Nanobody substitutions against a DUF4373 domain-containing protein

A glutamate on a helix of the target, a DUF4373 domain-containing protein from Coriobacteriia, hydrogen-bonds to the CDR3 loop of a 118-residue nanobody. Around it lies a site of helices and loops that mixes acidic and nonpolar residues.

Target sequence: MAKITQADIEDAAKNPLKYFSHDSHAAEDTKCRRLLRRCGMEGYGRWWRLCELLAAEDGHRVSVADAEDEELLAESLSFDGTDELGAFLITLTDCGLISMPGDGFISAQLVTEASLYFGKKRASGGKGGSNRGSKGA

Starting nanobody: EVQLVESGGGVVQPGGSLRLSCAASGFTFSISGMAWYRQAAGIERELIASINLASYASYVDSVKGRFTISRDNSENTMYLQMNSLRAEDTGLYYCARRSSGSTEYDYWGQGTLVTVSS

The two are predicted to dock like this:
């Protein structure tokens, strides 16, 4: 194919991200303000830790399909137990930061958008050939 | 005090439908795992459907495709839609709850009777 398709972009977007943008004014966003009001800086830190887990996961979704998956996520977010994890996930959903659509997974639009950006960039680079120049950075 | 109150049971012909409800109070419903169990005469209770905080549902094979579990967190209520009922679905239907992340159900309702007969 000579042109990048939406399918090419979506396929490339599933790959784990090594990094993603953290907006310097993220805490001023309405959704994050809601989170900060309810959960303080500790909850805000856990939110970004969750974003890291989502970004690094193939497909950018984290499982909460069973009790073991819930326990593992609670540990990853440094909760003492899964009741605290559950309350946090409901809060993130109410703030509009994550989606739990009923398929046993959670996702975040912020990470989905970041993954599509890098997916488009990677699909373009793959079709345009390799430019491993001697230029820095 | 935790309370789970089932309703919607009754007598129905084979092939019919019923919708059971479980009204919950005394705990944070939205973060709890919920389930339906059924007990036929002379048999131990069996888990038939479960749903977690993320609305992910699981079913035993005998009801898959015929029964649908759901929850409404704004009403603190769990439902079981039962279609294509069979005589072997007759029994006492209980709702149960567990903590998020636990596999153990620790609170139970009194049950609602479903009778499938001509």
């Amino acid at each position: 194919m000579a042109k990048i398709t939406q399918a090419d972009i979506e396929d490339a977007a599933k790959n784990p991200l090594k990094y993603f943008s953290h907006d310097s004014h993220a805490a001023e966003d309405t959704k994050c303000r809601r989170l900060l009001r309810r959960c303080g800086m500790e909850g805000y830190g856990r939110w970004w830790r969750l974003c890291e887990l989502l970004a690094a996961e193939d497909g950018h979704r984290v499982s909460v399909a069973d009790a073991e998956d819930e326990e593992l996520l609670a540990e990853s977010l440094s909760f003492d137990g899964t009741d605290e994890l559950g309350a946090f996930l409901i809060t993130l959903t109410d703030c509009g930061l994550i989606s739990m659509p009923g398929d046993g997974f959670i996702s975040a639009q912020l990470v989905t958008e970041a993954s599509l950006y890098f997916g488009k960039k990677r699909a373009s680079g793959g079709k345009g050939g390799s430019n491993r120049g001697s230029k820095g950075a | 005090e935790v309370q789970l109150v089932e309703s919607g049971g009754g007598v129905v012909q084979p092939g019919g439908s019923l919708r059971l409800s479980c009204a919950a109070s005394g705990f944070t419903f939205s973060i709890s795992g919920m389930a339906w169990y059924r007990q036929a005469a002379g048999i131990e209770r069996e888990l038939i459907a479960s749903i977690n905080l993320a609305s992910y549902a699981s079913y035993v094979d005998s009801v898959k495709g015929r029964f649908t579990i759901s929850r409404d967190n704004s009403e603190n209520t769990m439902y079981l839609q039962m279609n294509s009922l069979r005589a072997e679905d007759t029994g006492l239907y209980y709702c149960a709850r567990r903590s998020s992340g636990s596999t153990e159900y620790d609170y139970w309702g009194q049950g609602t009777l479903v009778t499938v007969s001509s």

All structures and outcomes here are computed predictions, not measurements. Residues are numbered sequentially along each chain, with no antibody numbering scheme. Each round alters the working design, meaning the best so far, and is compared with it.

Round 1. Q: The binder's I31, in CDR1, rests against target D83 and G86. Where does I31V stand relative to the working design in predicted binding? A: About level, so it is not kept. Valine retains both contacts and adds target A87, while binder N52 gains a hydrogen bond to the helical glutamate, E70. Either branched side chain seems to suit this spot.

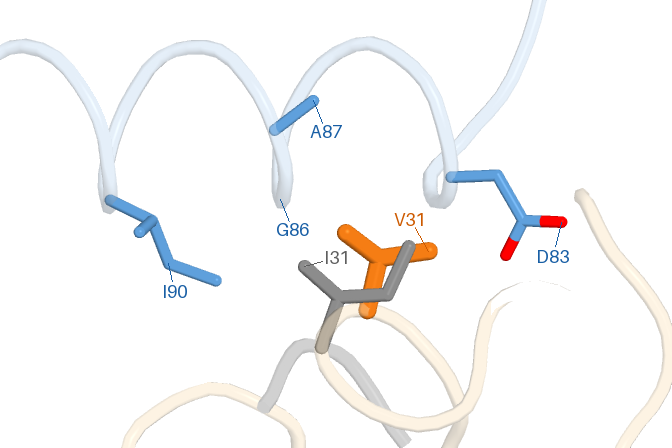
I31V beside target D83, G86, A87 and I90, with the old side chain gray, the new one orange and target residues blue. The close-ups each come from a single predicted structure, whose polar contacts are dashed; only those that persist from model to model count as bonds in the text.

Round 2. Q: In CDR2, A54 sits against target M100. Is the A54F variant predicted to bind less well than the working design? A: Yes, less well, and alanine stays. The variant cannot be placed reliably on the target. A space that suits a methyl group may be too tight for a ring.

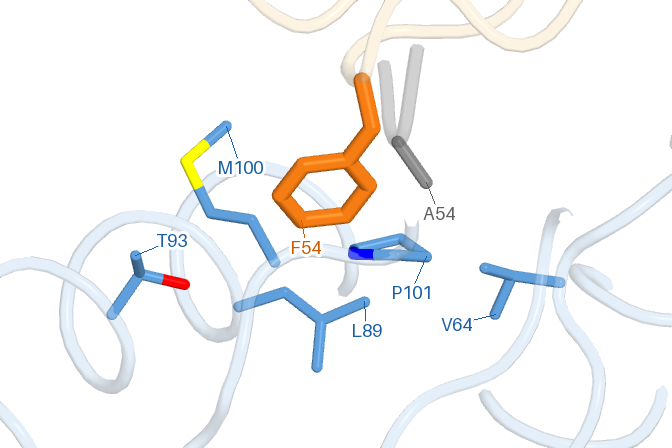
A54F with target V64, L89, T93, M100 and P101.

Round 3. Q: The backbone of G101, in CDR3, hydrogen-bonds to target E70. Would you expect G101R to loosen the modelled hold? A: No, the hold is about unchanged, and the substitution is set aside. Arginine only grazes target E71. The backbone bond goes, but binder N52 bonds to E70, and binder L53 and R98 meet target M100 and A67 respectively, perhaps offsetting the loss.

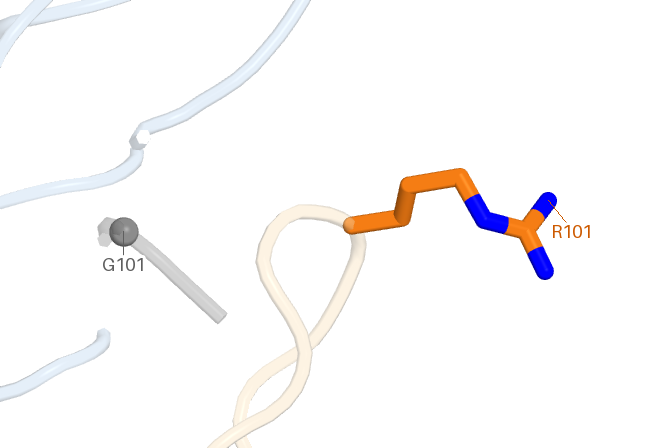
G101R, with the old binder laid onto the new pose and no target residue near enough to draw.

Round 4. Q: In CDR2, A54 touches target M100, S55 brushes target G102, and Y56 lies against target A65, D103 and G104. How do A54Y, S55H and Y56S together fare in the prediction? A: Worse, and none is kept. No dependable pose emerges. Crowding at position 54 would agree with round 2, but the three effects cannot be separated.

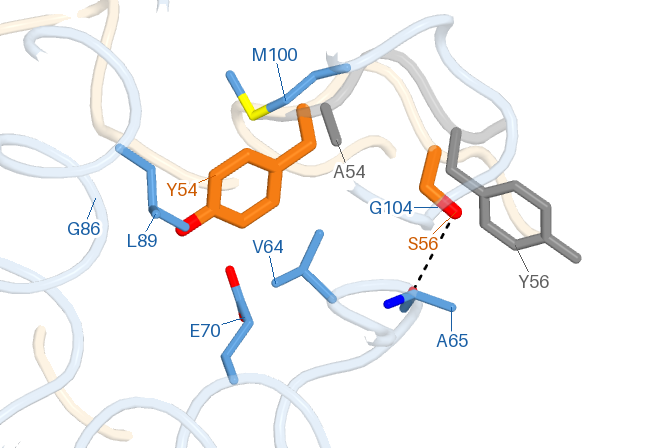
A54Y and Y56S with target V64, A65, E70, G86, L89, M100 and G104.

Round 5. Q: Y56T alone replaces the CDR2 ring that covers target A65, D103 and G104. Where does its predicted binding stand? A: Behind the working design, which keeps tyrosine. The variant's placement is uncertain. Threonine is probably too short to span these target loops as a flat ring does.

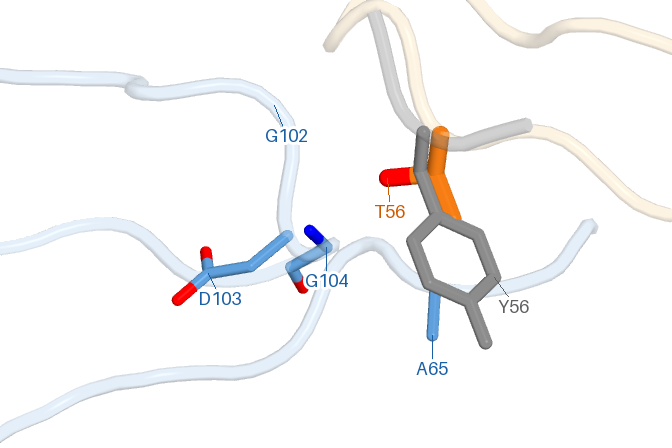
Y56T with target A65, G102, D103 and G104.

Round 6. Q: Binder I31 touches target D83 and G86, S58 in CDR2 has no steady partner, and the G101 backbone bonds to target E70. Is a variant combining I31V, S58I and G101R predicted to bind less well? A: No, far better, and all three enter the working design. V31 adds target A87, I58 skims target A65 and D66, and R101 skims target E71, D80 and G81. Binder N52 bonds to E70, binder R98 meets target A67, and binder S100 pairs backbone to backbone with target T82. I31V and G101R are each neutral alone and S58I is not tested alone, so the gain could come from S58I or from the combination.

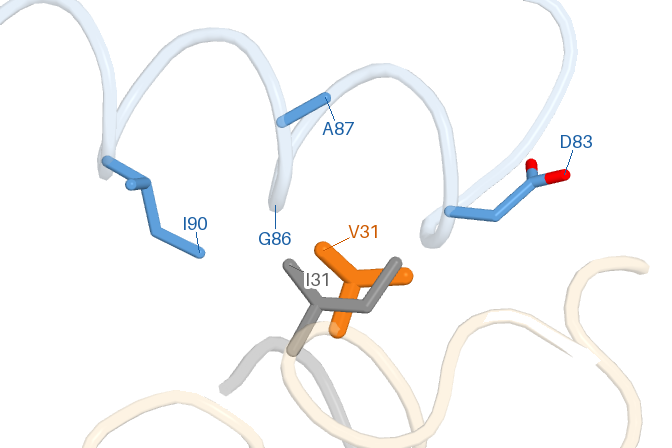
I31V with target D83, G86, A87 and I90.

Round 7. Q: R101 in CDR3 now lightly contacts target E71, D80 and G81. Would you expect R101F to loosen the computed hold? A: Yes, greatly, so arginine stays. The complex has no trustworthy arrangement. A rigid, nonpolar ring likely suits this acidic patch poorly, whereas glycine and the flexible, positive arginine are both accommodated.

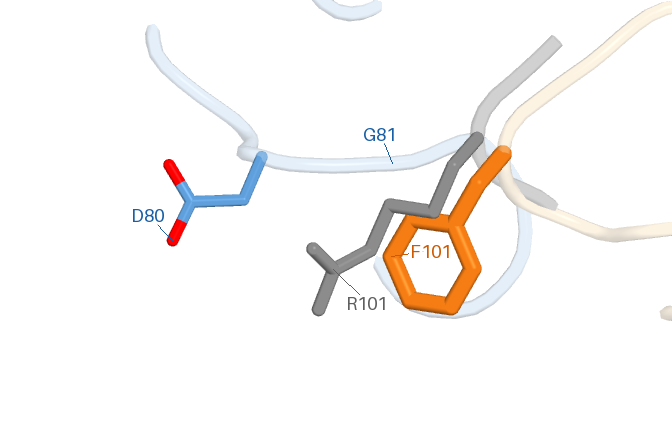
R101F with target D80 and G81.

Round 8. Q: S30, in CDR1, just reaches target I90. How does S30I fare in predicted binding? A: Better, and it joins the working design. I30 packs against I90, and binder R101 settles onto target D80 and G81. Giving a hydrophobic target side chain a hydrophobic partner plausibly explains the gain.

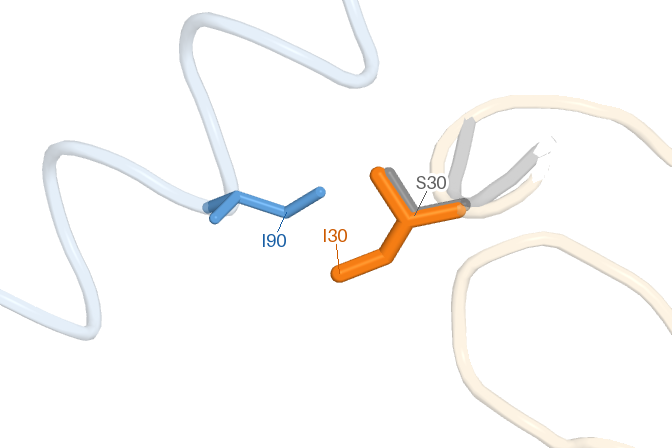
S30I with target I90.

Round 9. Q: T103, in CDR3, leans on target A67 and hydrogen-bonds through its backbone to target E71. Where does T103D stand in predicted binding? A: Far behind the working design, and it is dropped. No reliable pose results. Aspartate would bring a negative charge near target E68 and E71, so repulsion is a likely cause.

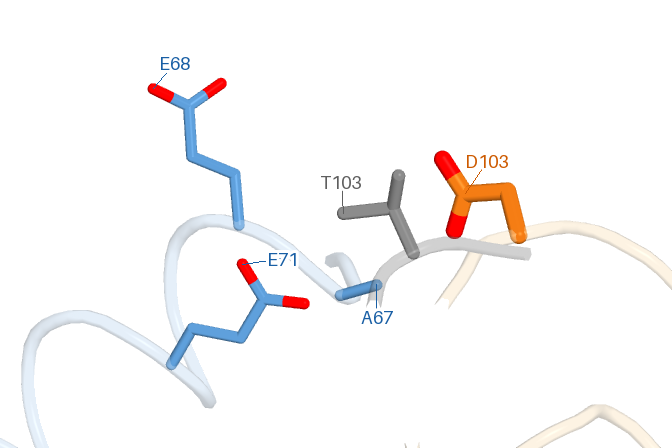
T103D with target A67, E68 and E71.

Round 10. Q: L53, in CDR2, lies on target G86. Is L53I predicted to bind less well? A: No, about as well, and leucine remains. Isoleucine contacts target E70 instead, and a salt bridge between binder R101 and target E84 disappears. A hydrophobic side chain of the same size apparently serves equally.

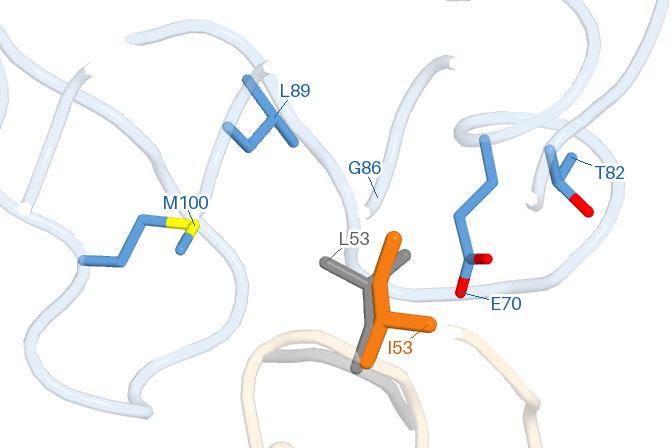
L53I with target E70, T82, G86, L89 and M100.

Round 11. Q: N52, in CDR2, hydrogen-bonds to the backbone of target V64 and both bonds to and rests on target E70. Would you expect N52V to loosen the modelled hold? A: Yes, sharply, so asparagine is retained. The variant finds no convincing position. Valine's side chain cannot form hydrogen bonds, which suggests that the amide's bonds anchor this loop.

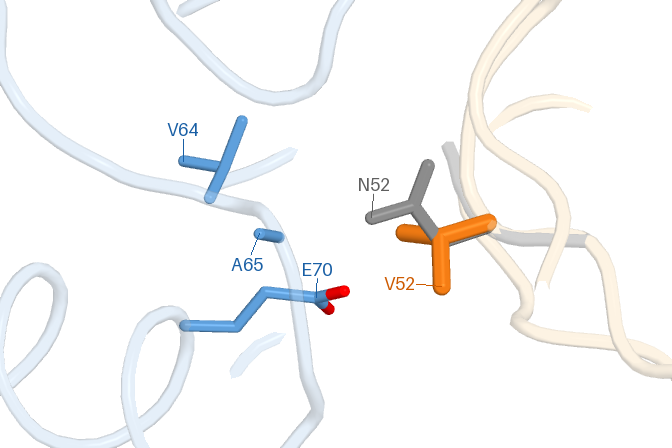
N52V laid onto the earlier design's pose, with target V64, A65 and E70.

Round 12. Q: R101 in CDR3 lies along target D80 and G81 and forms a salt bridge with target E84. How does R101K fare in the prediction? A: About equally, and arginine stays. Lysine makes only glancing contact with target E71 and D80. The salt bridge thus seems dispensable, as in round 10, and another flexible, positive side chain fits the acidic surroundings.

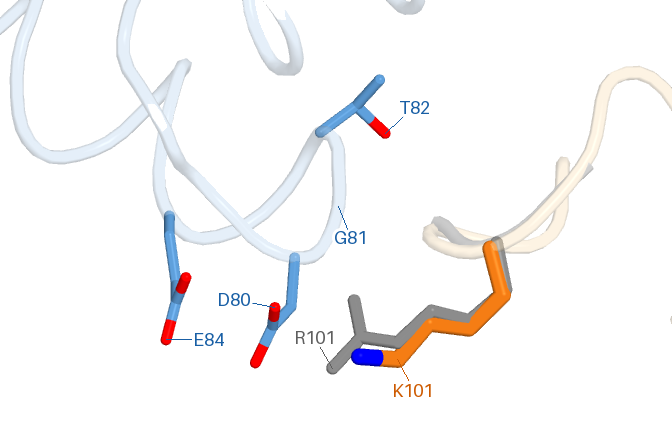
R101K with target D80, G81, T82 and E84.

Round 13. Q: Binder L53 touches target G86, Y56 covers target A65, D103 and G104, and R101 meets target D80, G81 and E84. Where does the combination of L53R, Y56W and R101K stand in predicted binding? A: Far behind, and it is discarded. Its contacts cannot be assigned with confidence. Because R101K alone is neutral, suspicion falls on the charge at 53, the larger ring at 56, or both.

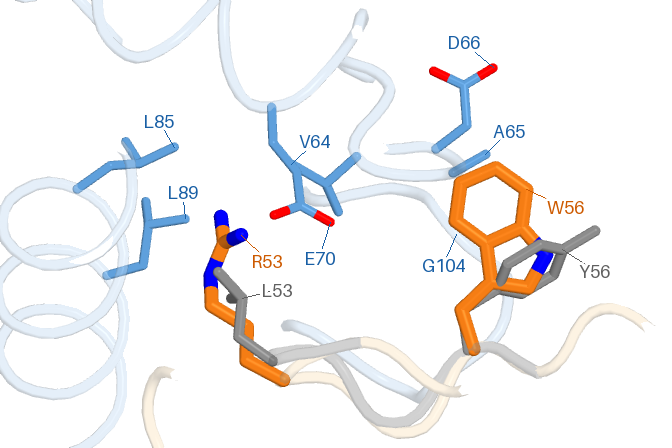
L53R and Y56W laid onto the earlier design's pose, with target V64, A65, D66, E70, L85, L89 and G104.

Round 14. Q: L53N puts an amide in place of the CDR2 leucine on target G86. Is it predicted to bind less well than the working design? A: Yes, far less well, and it is not kept. The pose is left unresolved. Asparagine is close to leucine in size and isoleucine is tolerated, so polarity is the probable problem.

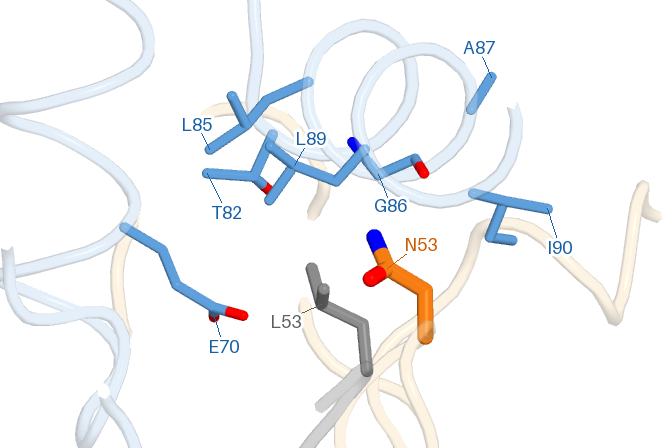
L53N with target E70, T82, L85, G86, A87, L89 and I90.

Round 15. Q: L53F swaps the same leucine, on target G86, for an aromatic residue. Would you expect it to loosen the computed hold? A: No, it tightens it, and the working design takes it up. F53 keeps G86 and also reaches target V64, E70, L85, L89 and M100. The ring appears to fill a largely hydrophobic pocket that leucine and isoleucine only partly occupy.

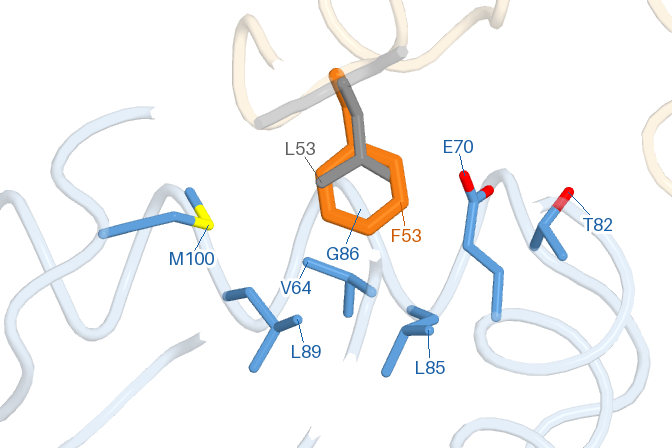
L53F with target V64, E70, T82, L85, G86, L89 and M100.

Round 16. Q: Y56F removes the hydroxyl from the CDR2 ring lying on target A65, D103 and G104. How does it fare in predicted binding? A: About equally, so tyrosine remains. Phenylalanine touches the same residues. Taken with round 5, this suggests that the ring matters and the hydroxyl adds little.

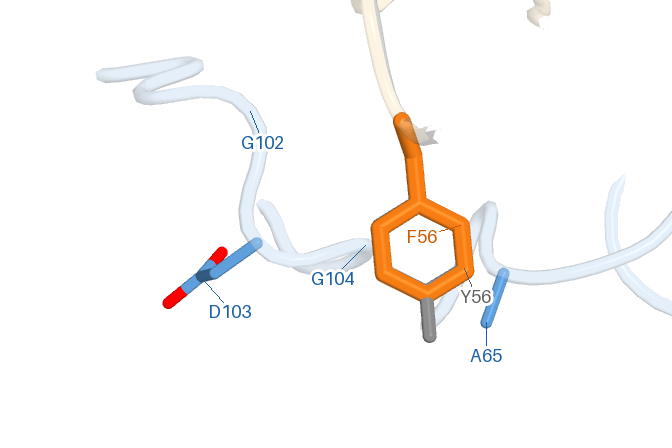
Y56F with target A65, G102, D103 and G104.

The best design overall carries S30I, I31V, L53F, S58I and G101R. It is predicted to bind far better than the starting nanobody, and its interface is modelled with confidence.

Final nanobody: EVQLVESGGGVVQPGGSLRLSCAASGFTFIVSGMAWYRQAAGIERELIASINFASYAIYVDSVKGRFTISRDNSENTMYLQMNSLRAEDTGLYYCARRSSRSTEYDYWGQGTLVTVSS

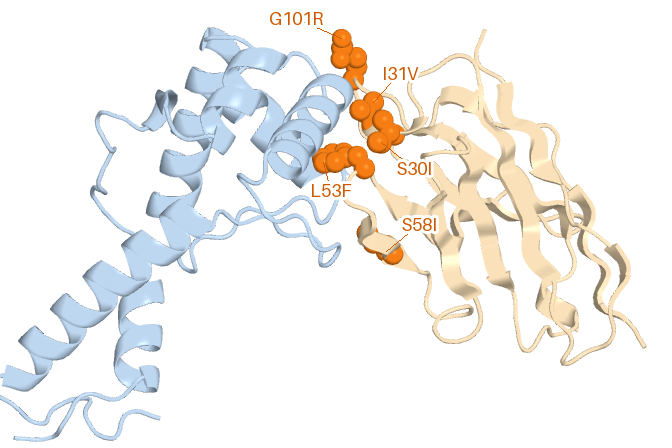
The whole final complex, with the target pale blue, the binder pale orange and the side chains that differ from the start as orange spheres.

Against this target, the predictions favor hydrophobic packing from CDR1 and CDR2. Phenylalanine is the best residue tried at binder position 53, among target V64, L85, L89 and M100. Isoleucine at 30 suits target I90, and valine or isoleucine at 31 fits the same helix. Position 54 does best with the small alanine, and 56 with tyrosine or phenylalanine. I58 belongs to a favorable combination, though its own share is unknown.

They also favor polar partners for the target's acidic residues. Binder N52 bonds to target E70 and the V64 backbone, and binder R98 forms a salt bridge with E70. Binder S100 bonds to target T82 and D83, while the backbones of binder S102 and T103 bond to target E71, although positions 98, 100 and 102 are not tested by substitution. Arginine or lysine serves at 101.

The changes to avoid, by these predictions, are removing the amide at 52, placing a polar residue such as asparagine at 53, adding a bulky ring at 54 or 101, shortening the side chain at 56, and introducing a negative charge at 103.